Recognition of a YubB ferredoxin-like domain by a helical minibinder

Target, a YubB ferredoxin-like domain-containing protein from Sphingopyxis: MADRVSVSFTLGGTLSPDAWLELAAVIAAEGLSIEWDGPSFEPSHRRPGDALELFANEVAWGKVEPLETFCQEHGLPYRFWAGGFFAEWSAERIVYRGGGTPDSFIADESDRVLIDRHEIVRRGNIGAILGYFDEAEFTVPPLAVAGDPDLAIRVGEQEAAHG

Starting binder, 82 residues: SIARVIEFYQEQRERVRELMAERGASDEVRRQLAEFDAEYESQLARIERSPGDPAKVREDIAYLYWVIRRRFRAILFALRRQ

Computed backbone of the complex, before any changes:
């Protein structure tokens, strides 16, 4: 029987309207919502111009494999946090920049990146150790769907300063 | 616990075995799987022969969970893309 933990999942990138509807169905099937313990996900919950931030409690092993698979197949970058399970495992952050293999990092329950002593030894020097933390930093771009309205009133400069 | 992390590894390993039987396995998948098994065995052996500090044992178990999760994700990604 799987142990269950909380998950926070943020995704972005560019999709066609048909792929967006498919993504929305995957999100709903995984029980993710735009807020903790929120309503079943619907396409109207996406805010054009923003990355899509999703949440769920009681996720088996902290795994949302169908959503990760969809994002990887469509080149959609994401950053997701899976909570730890007391006395067994630590929380983790997973980063996918839109290509290649996702990277994973140890995290705390506030999604602060941590490093285990084994990883310190494996990296072997301070530059490589700091590199671990640099690799974990990723700001997910907005999720854009073809046909989105032109959002001239957006505060895009603030979002760009973090990218 | 040690028993729980062993069970977790076995579940992930069986899932990989099933997918490899269905889809075949490239040389890259085989190499990643061998590294996964080797790293798991090495870390488990360290934990099992360490007598000592319960806090250190818990720390090592948590690290082993992370290794298993990271390796499994990489293997499944490689299997899907072959």
């Amino acid at each position: 029987m799987a142990d269950r933990v909380s998950v926070s999942f943020t995704l972005g990138g560019t999709l066609s309207p048909d792929a967006w509807l498919e993504l929305a169905a995957v999100i709903a099937a995984e029980g993710l919502s735009i807020e903790w313990d929120g309503p079943s996900f619907e396409p109207s919950h996406r805010r054009p111009g923003d990355a899509l931030e999703l949440f769920a409690n009681e996720v088996a092993w902290g795994k949302v494999e169908p959503l990760e698979t969809f994002c990887q197949e469509h080149g959609l970058p994401y950053r997701f946090w899976a909570g730890g399970f007391f006395a067994e495992w630590s929380a983790e952050r997973i980063v996918y920049r839109g290509g290649g293999t996702p990277d994973s990092f140890i995290a705390d329950e506030s999604d602060r990146v941590l490093i285990d002593r084994h990883e310190i030894v494996r990296r072997g020097n301070i530059g490589a150790i700091l590199g671990y933390f640099d690799e974990a930093e990723f700001t997910v771009p907005p999720l854009a769907v073809a046909g989105d309205p032109d959002l001239a009133i957006r505060v895009g400069e603030q979002e760009a300063a973090h990218g | 616990s040690i028993a729980r992390v062993i069970e977790f590894y076995q579940e992930q390993r069986e899932r990989v075995r099933e997918l490899m039987a269905e889809r075949g396995a490239s040389d890259e998948v085989r190499r990643q799987l061998a590294e996964f098994d080797a790293e798991y065995e090495s870390q488990l052996a360290r934990i099992e022969r360490s007598p000592g500090d319960p806090a250190k044992v818990r720390e090592d178990i948590a690290y082993l969970y992370w290794v298993i999760r990271r390796r499994f994700r990489a293997i499944l990604f490689a299997l899907r893309r072959q």

The site considered here spans loops, strands and helices of the target. The loops supply aromatic side chains, including W61, F86 and W89, alongside charged ones such as K63 and E88. The strands contribute E92, I94 and S104 to I106, while the helices present E65, E68 and the stretch from R117 to E119. The starting binder has three helices and no reliably predicted position on the target. All structures and effects described here come from computation, not from experiment.

Each design is made from the best sequence so far, called the parent sequence, and is compared with it. Edits always refer to the binder.

Design 1. The Y63N variant is predicted to perform on par with the parent sequence. The edit exchanges an aromatic ring in helix 3 for a small polar amide. The tyrosine has no well-defined placement to begin with, and the asparagine finds no consistent partner on the target. The edit is not kept.

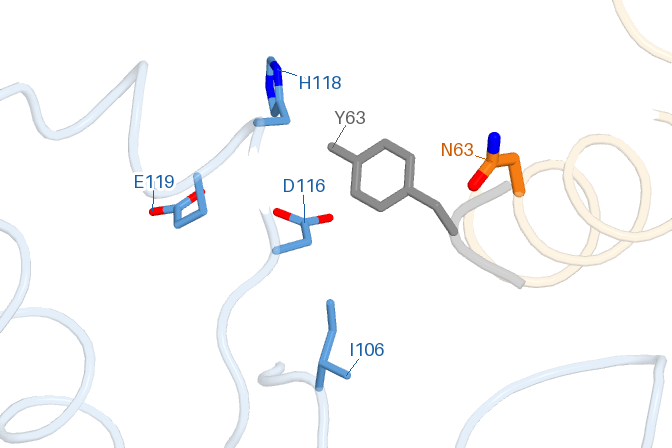
Y63N near target I106, D116, H118 and E119, with the old side chain in gray, the new one in orange and target residues in blue. Each close-up shows one of several predicted models, with close polar atoms joined by dashes; some don't hold up in repeat predictions, and the text doesn't count them.

Design 2. With R4I and Y63R in place, the binder is predicted to underperform the parent sequence. Helix 1 loses a positive charge, and helix 3 gains one in place of a ring. Neither sequence docks convincingly, so contacts offer no explanation, and the loss cannot be assigned to either edit alone. Both are dropped.

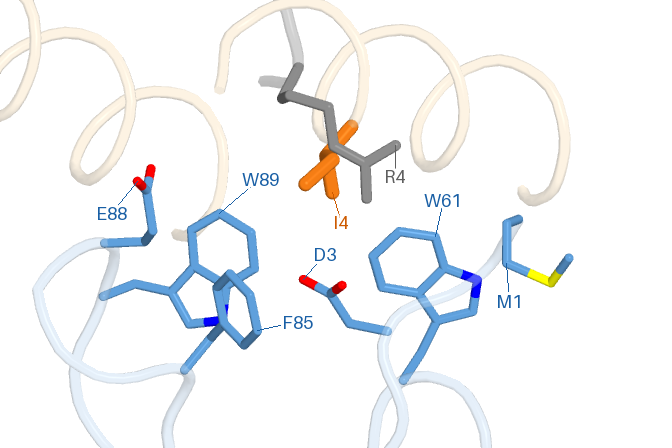
R4I, with target M1, D3, W61, E88 and W89 among the residues shown.

Design 3. Upon S1Y, the complex is expected to form less readily. A bulky ring replaces the small serine in the loop at the binder's N-terminus. The binding mode remains uncertain, leaving the cause unknown, and serine stays.

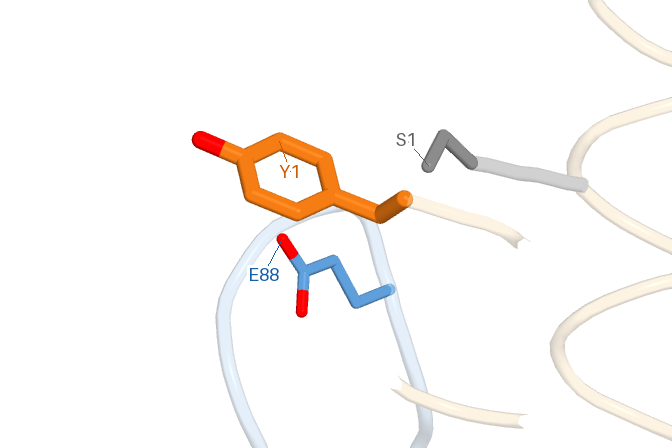
S1Y beside target E88.

Design 4. Under R73I, predicted binding is worse. A long, charged side chain in helix 3 becomes a short, branched hydrocarbon that can form no salt bridge. Neither residue can be placed on the target with confidence, and the edit is discarded.

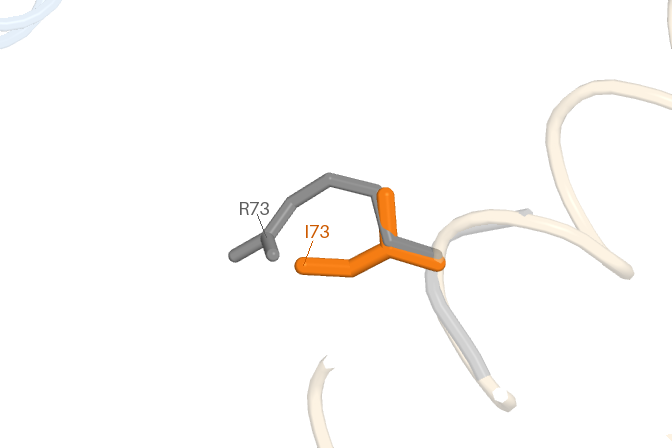
R73I, with the old binder laid onto the new pose and no target residue near enough to draw.

Design 5. Modelled binding by the K56D variant resembles that of the parent sequence. Reversing this charge in helix 3 does not settle the binder into a defined position, and lysine is retained.

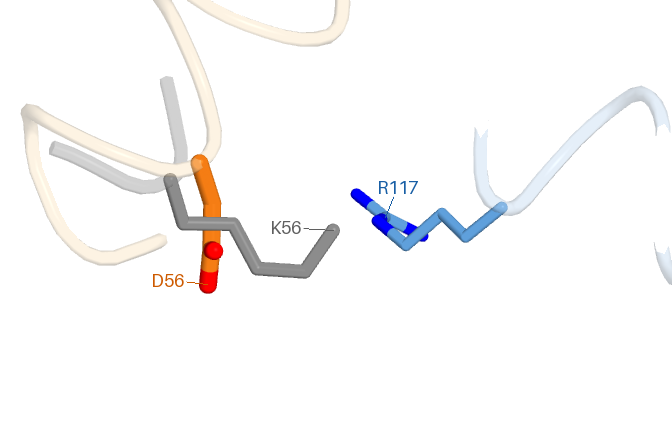
K56D near target R117.

Design 6. The variant carrying R46V and R58M performs about as well as the parent sequence in the prediction. Arginines in helices 2 and 3 give way to nonpolar side chains, but the docking is still unresolved. Neither edit is carried forward.

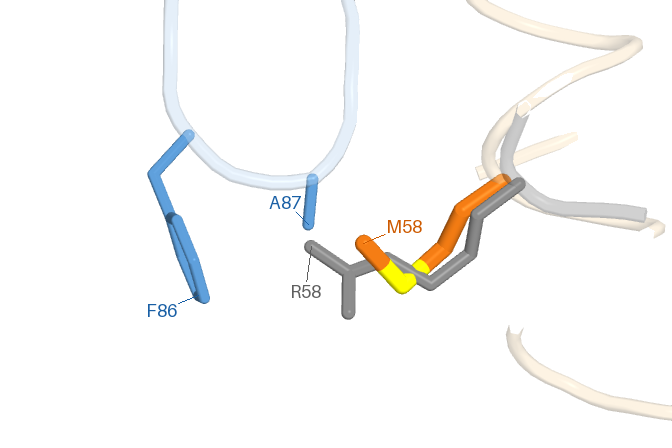
R58M near target F86 and A87.

Design 7. With R73E in place, the binder is predicted to match the parent sequence. Charge reversal here is neutral where isoleucine was harmful, and the models do not show why. With no dependable binding mode in either sequence, the tie says little about what this position would need in a formed interface. Arginine remains.

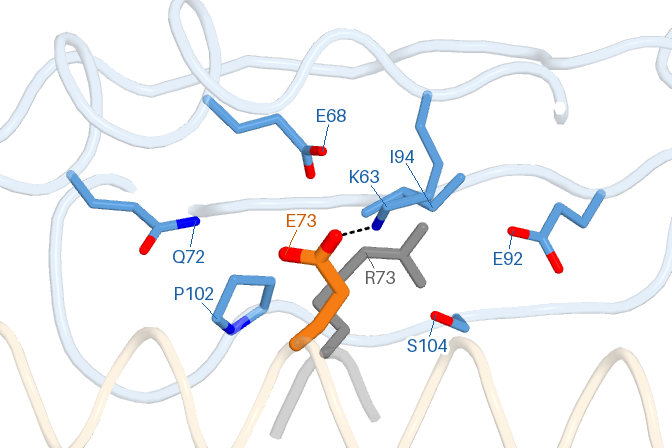
R73E, with target E68, E92, I94 and P102 among the residues shown.

Design 8. Upon Q12E, the complex is predicted to form far more readily. The edit turns a neutral amide in helix 1 into a carboxylate of almost the same size. The binder now takes up a defined position, in which its E12 forms a salt bridge with target K63. This charge pair plausibly fixes helix 1 against the target's loop and outweighs the repulsion from nearby target E65. The variant becomes the parent sequence.

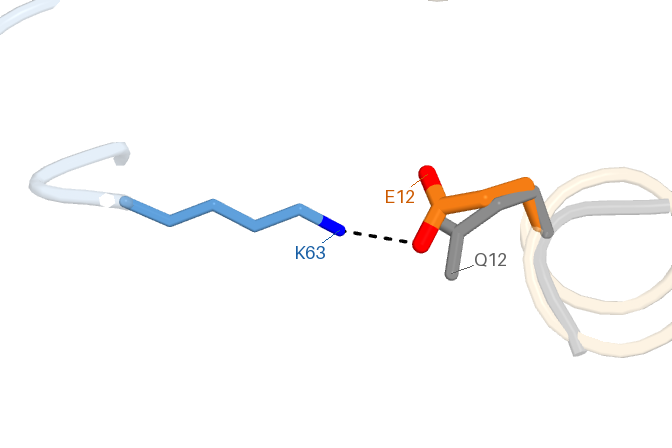
Q12E beside target K63.

Design 9. Under S1H and A62H together, predicted binding is far worse. Binder S1 makes a backbone hydrogen bond to target E88, whereas H1 only grazes target A87 and E88. In helix 3, A62 lies lightly against target E88, W89 and S90. The larger H62 packs against E88 and W89 and forms hydrogen bonds to S90 and the backbone of target F86. Meanwhile, binder W66 loses its packing against target E119 and Y132. The added bulk may shift helix 3, buying local contacts at the expense of others, although the two edits cannot be separated. Neither is kept.

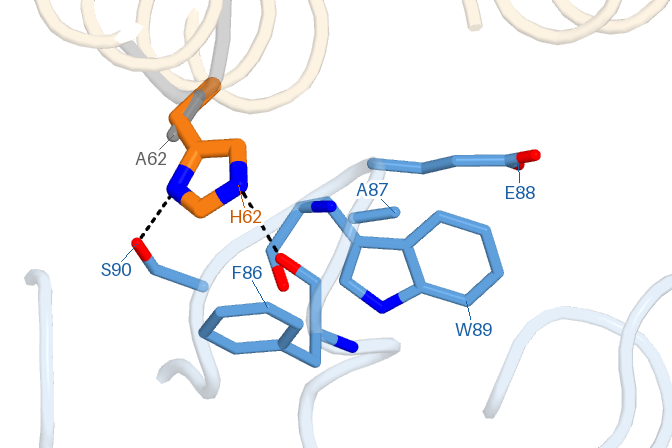
A62H against target F86, A87, E88, W89 and S90.

Design 10. Predicted binding by the R70D variant trails far behind that of the parent sequence. Binder R70, in helix 3, rests against S104 on a target strand. With aspartate there, the binder no longer has a credible placement. A short, negative side chain may be a poor substitute on a target surface that includes the acidic D103 and E119. The edit is rejected.

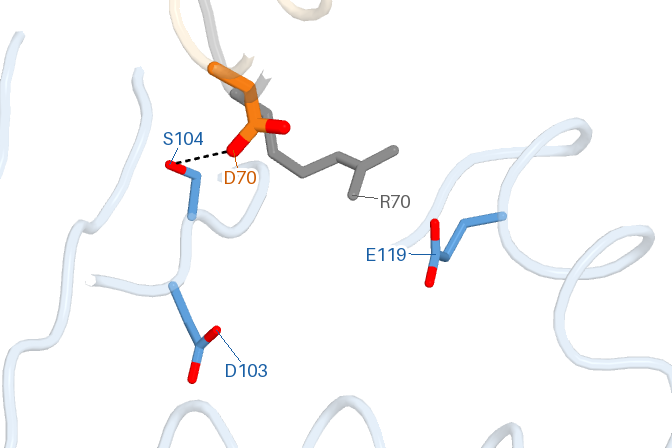
R70D near target D103, S104 and E119.

Design 11. The R73H variant is predicted to perform far worse than the parent sequence. Binder R73 forms salt bridges with target E68 and E92 and packs against target I94 and P102. With histidine, which is shorter and mostly uncharged, the defined binding mode disappears. Arginine probably suits this spot because it combines reach, charge and a chain that can lie on nonpolar residues. The milder results for isoleucine and glutamate came from a parent with no settled interface to lose. R73 stays.

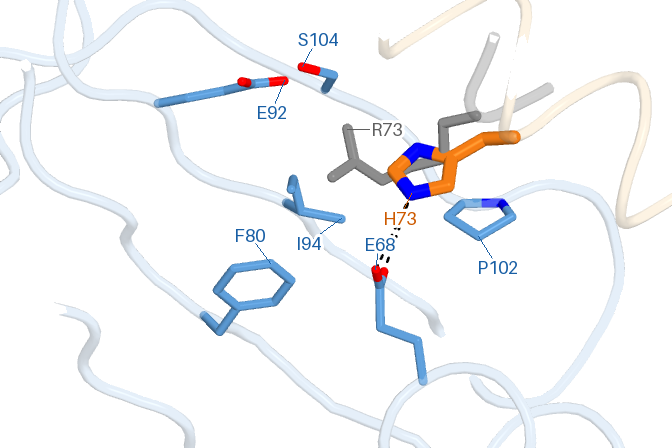
R73H, with target E68, E92, I94 and P102 among the residues shown.

Design 12. With E12D in place, the binder is predicted to underperform the parent sequence. Aspartate keeps the salt bridge to target K63 and avoids the close approach to target E65, so the local contacts do not explain the loss. Elsewhere, binder R4 and E7 gain hydrogen bonds to the backbone of target M1, and E7 packs on target W61, but binder R46 loses its hydrogen bond and packing with target H118. Keeping the bridge with a side chain one carbon shorter may pull the binder into a less favorable position. Glutamate is retained.

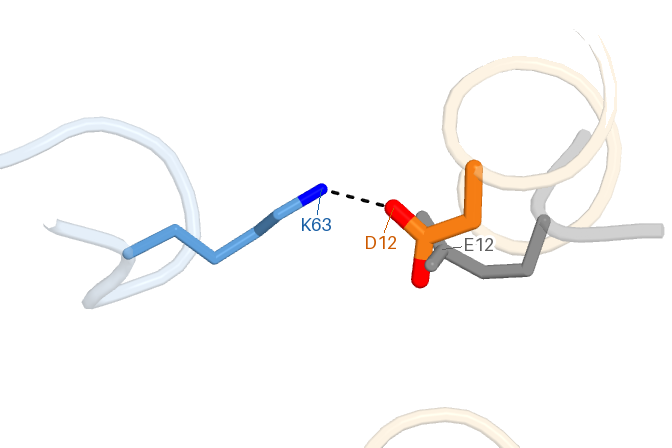
E12D beside target K63.

Design 13. Upon Y63H, the complex is expected to form far less readily. Binder Y63 packs against target D116 and H118, while the smaller histidine reaches only H118. Binder R46 also loses its packing on H118, and binder W66 its hydrogen bond to target S104. New contacts from binder E11 to target W61, and from binder E12 to target K63, do not compensate. The larger ring seems to support this end of the interface, a role that asparagine could not have exposed in the unsettled parent of design 1. Tyrosine stays.

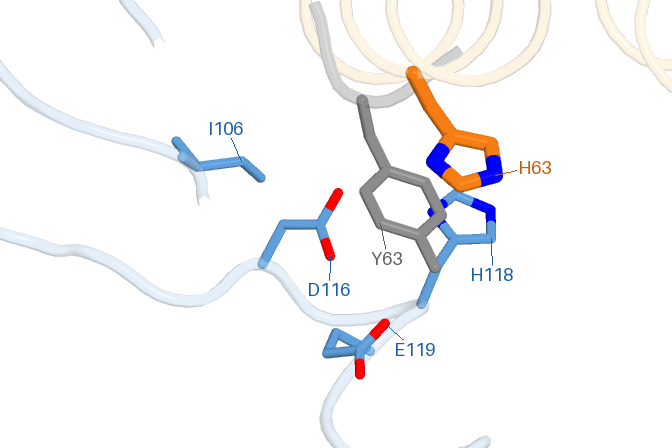
Y63H near target I106, D116, H118 and E119.

Design 14. Under R70L, predicted binding is far worse. Leucine makes only a glancing contact with target S104, where arginine packs against it. Binder E7 and E11 gain contacts with target M1 and W61, respectively, but binder R46 loses target H118 and binder Y63 loses target D116. Since both an acidic and a nonpolar replacement fare badly, arginine's length or positive charge probably matters, though no salt bridge is seen. The edit is dropped.

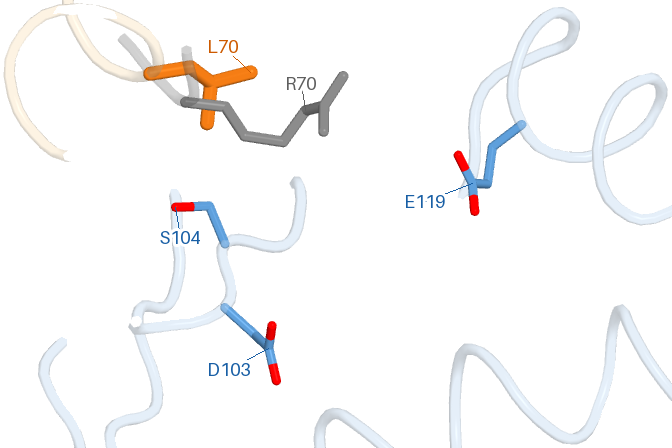
R70L near target D103, S104 and E119.

Design 15. Predicted binding by the Y65M variant surpasses that of the parent sequence. Binder Y65, in helix 3, packs against target E88 and W89 and forms a hydrogen bond to E88. Methionine gives up the bond and keeps the packing. Binder R58 now packs on target F86 and A62 on target W89, while binder R4 gains a hydrogen bond to the backbone of target M1. Lost are the bond from binder S1 to target E88, the packing of binder R70 on target S104, and the bridge from binder R73 to target E92, so none of these appears essential alone. A slimmer, flexible side chain may let helix 3 fit the aromatic loop more closely. This variant becomes the parent sequence.

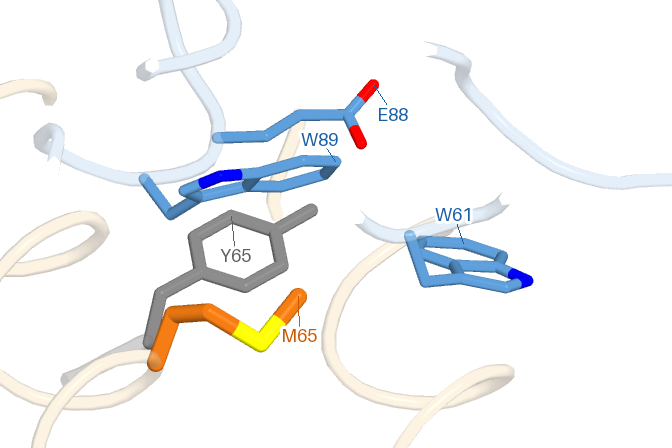
Y65M against target W61, E88 and W89.

Design 16. The variant carrying F8Y and L76K is predicted to perform better than the parent sequence. In helix 1, tyrosine packs against target W61 and K63 just as phenylalanine does. In helix 3, leucine only brushes target E65, whereas lysine packs against it and forms a salt bridge, despite lying near the like charge of target K63. Binder R15 loses its own bridge to E65, so the glutamate effectively changes partners. The clearer change in contacts is at position 76, but neither edit is tested alone, and the gain belongs to the pair. Both are kept.

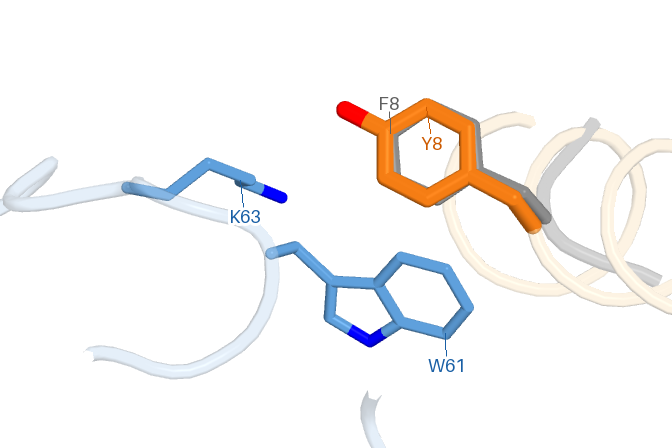
F8Y against target W61 and K63.

The best design overall combines Q12E, Y65M, F8Y and L76K. It is predicted to bind far better than the starting binder, through a confidently modelled interface.

Final sequence: SIARVIEYYQEERERVRELMAERGASDEVRRQLAEFDAEYESQLARIERSPGDPAKVREDIAYLMWVIRRRFRAIKFALRRQ

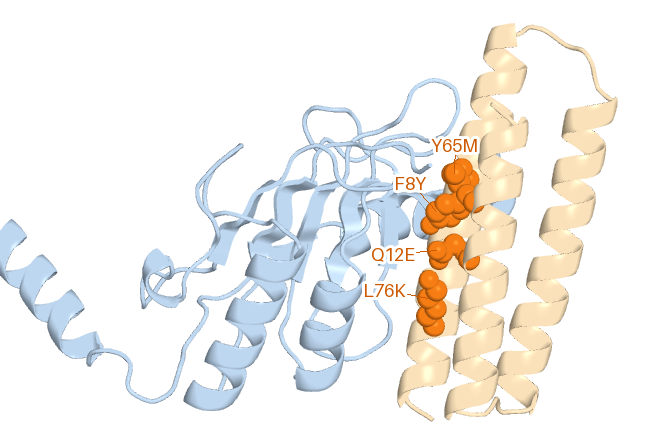
The whole final complex, with the target in pale blue, the binder in pale orange and the side chains that differ from the start as orange spheres.

The predictions favor a binder that lays helix 3 across the site and secures helix 1 beside target W61 and K63. They favor glutamate at binder position 12 to pair with target K63, over either glutamine or the shorter aspartate. In helix 3, they favor arginine at 73 to reach target E68 and cover I94 and P102, arginine at 70, tyrosine at 63 against target D116 and H118, and flexible methionine at 65 against target W61 and W89. Tyrosine at 8 and lysine at 76, the latter paired with target E65, are supported as a combination.

Other binder positions carry the modelled interface without having been varied: W66 packs on target S104 to I106, E119 and Y132, R69 forms a salt bridge with target E92, and F77 packs on target Q72, Y96 and G100 to P102. The predictions argue against smaller side chains at binder positions 12 and 63, against removing the long, positive side chains at 70 and 73, and, more tentatively, against adding bulk at 1 and 62.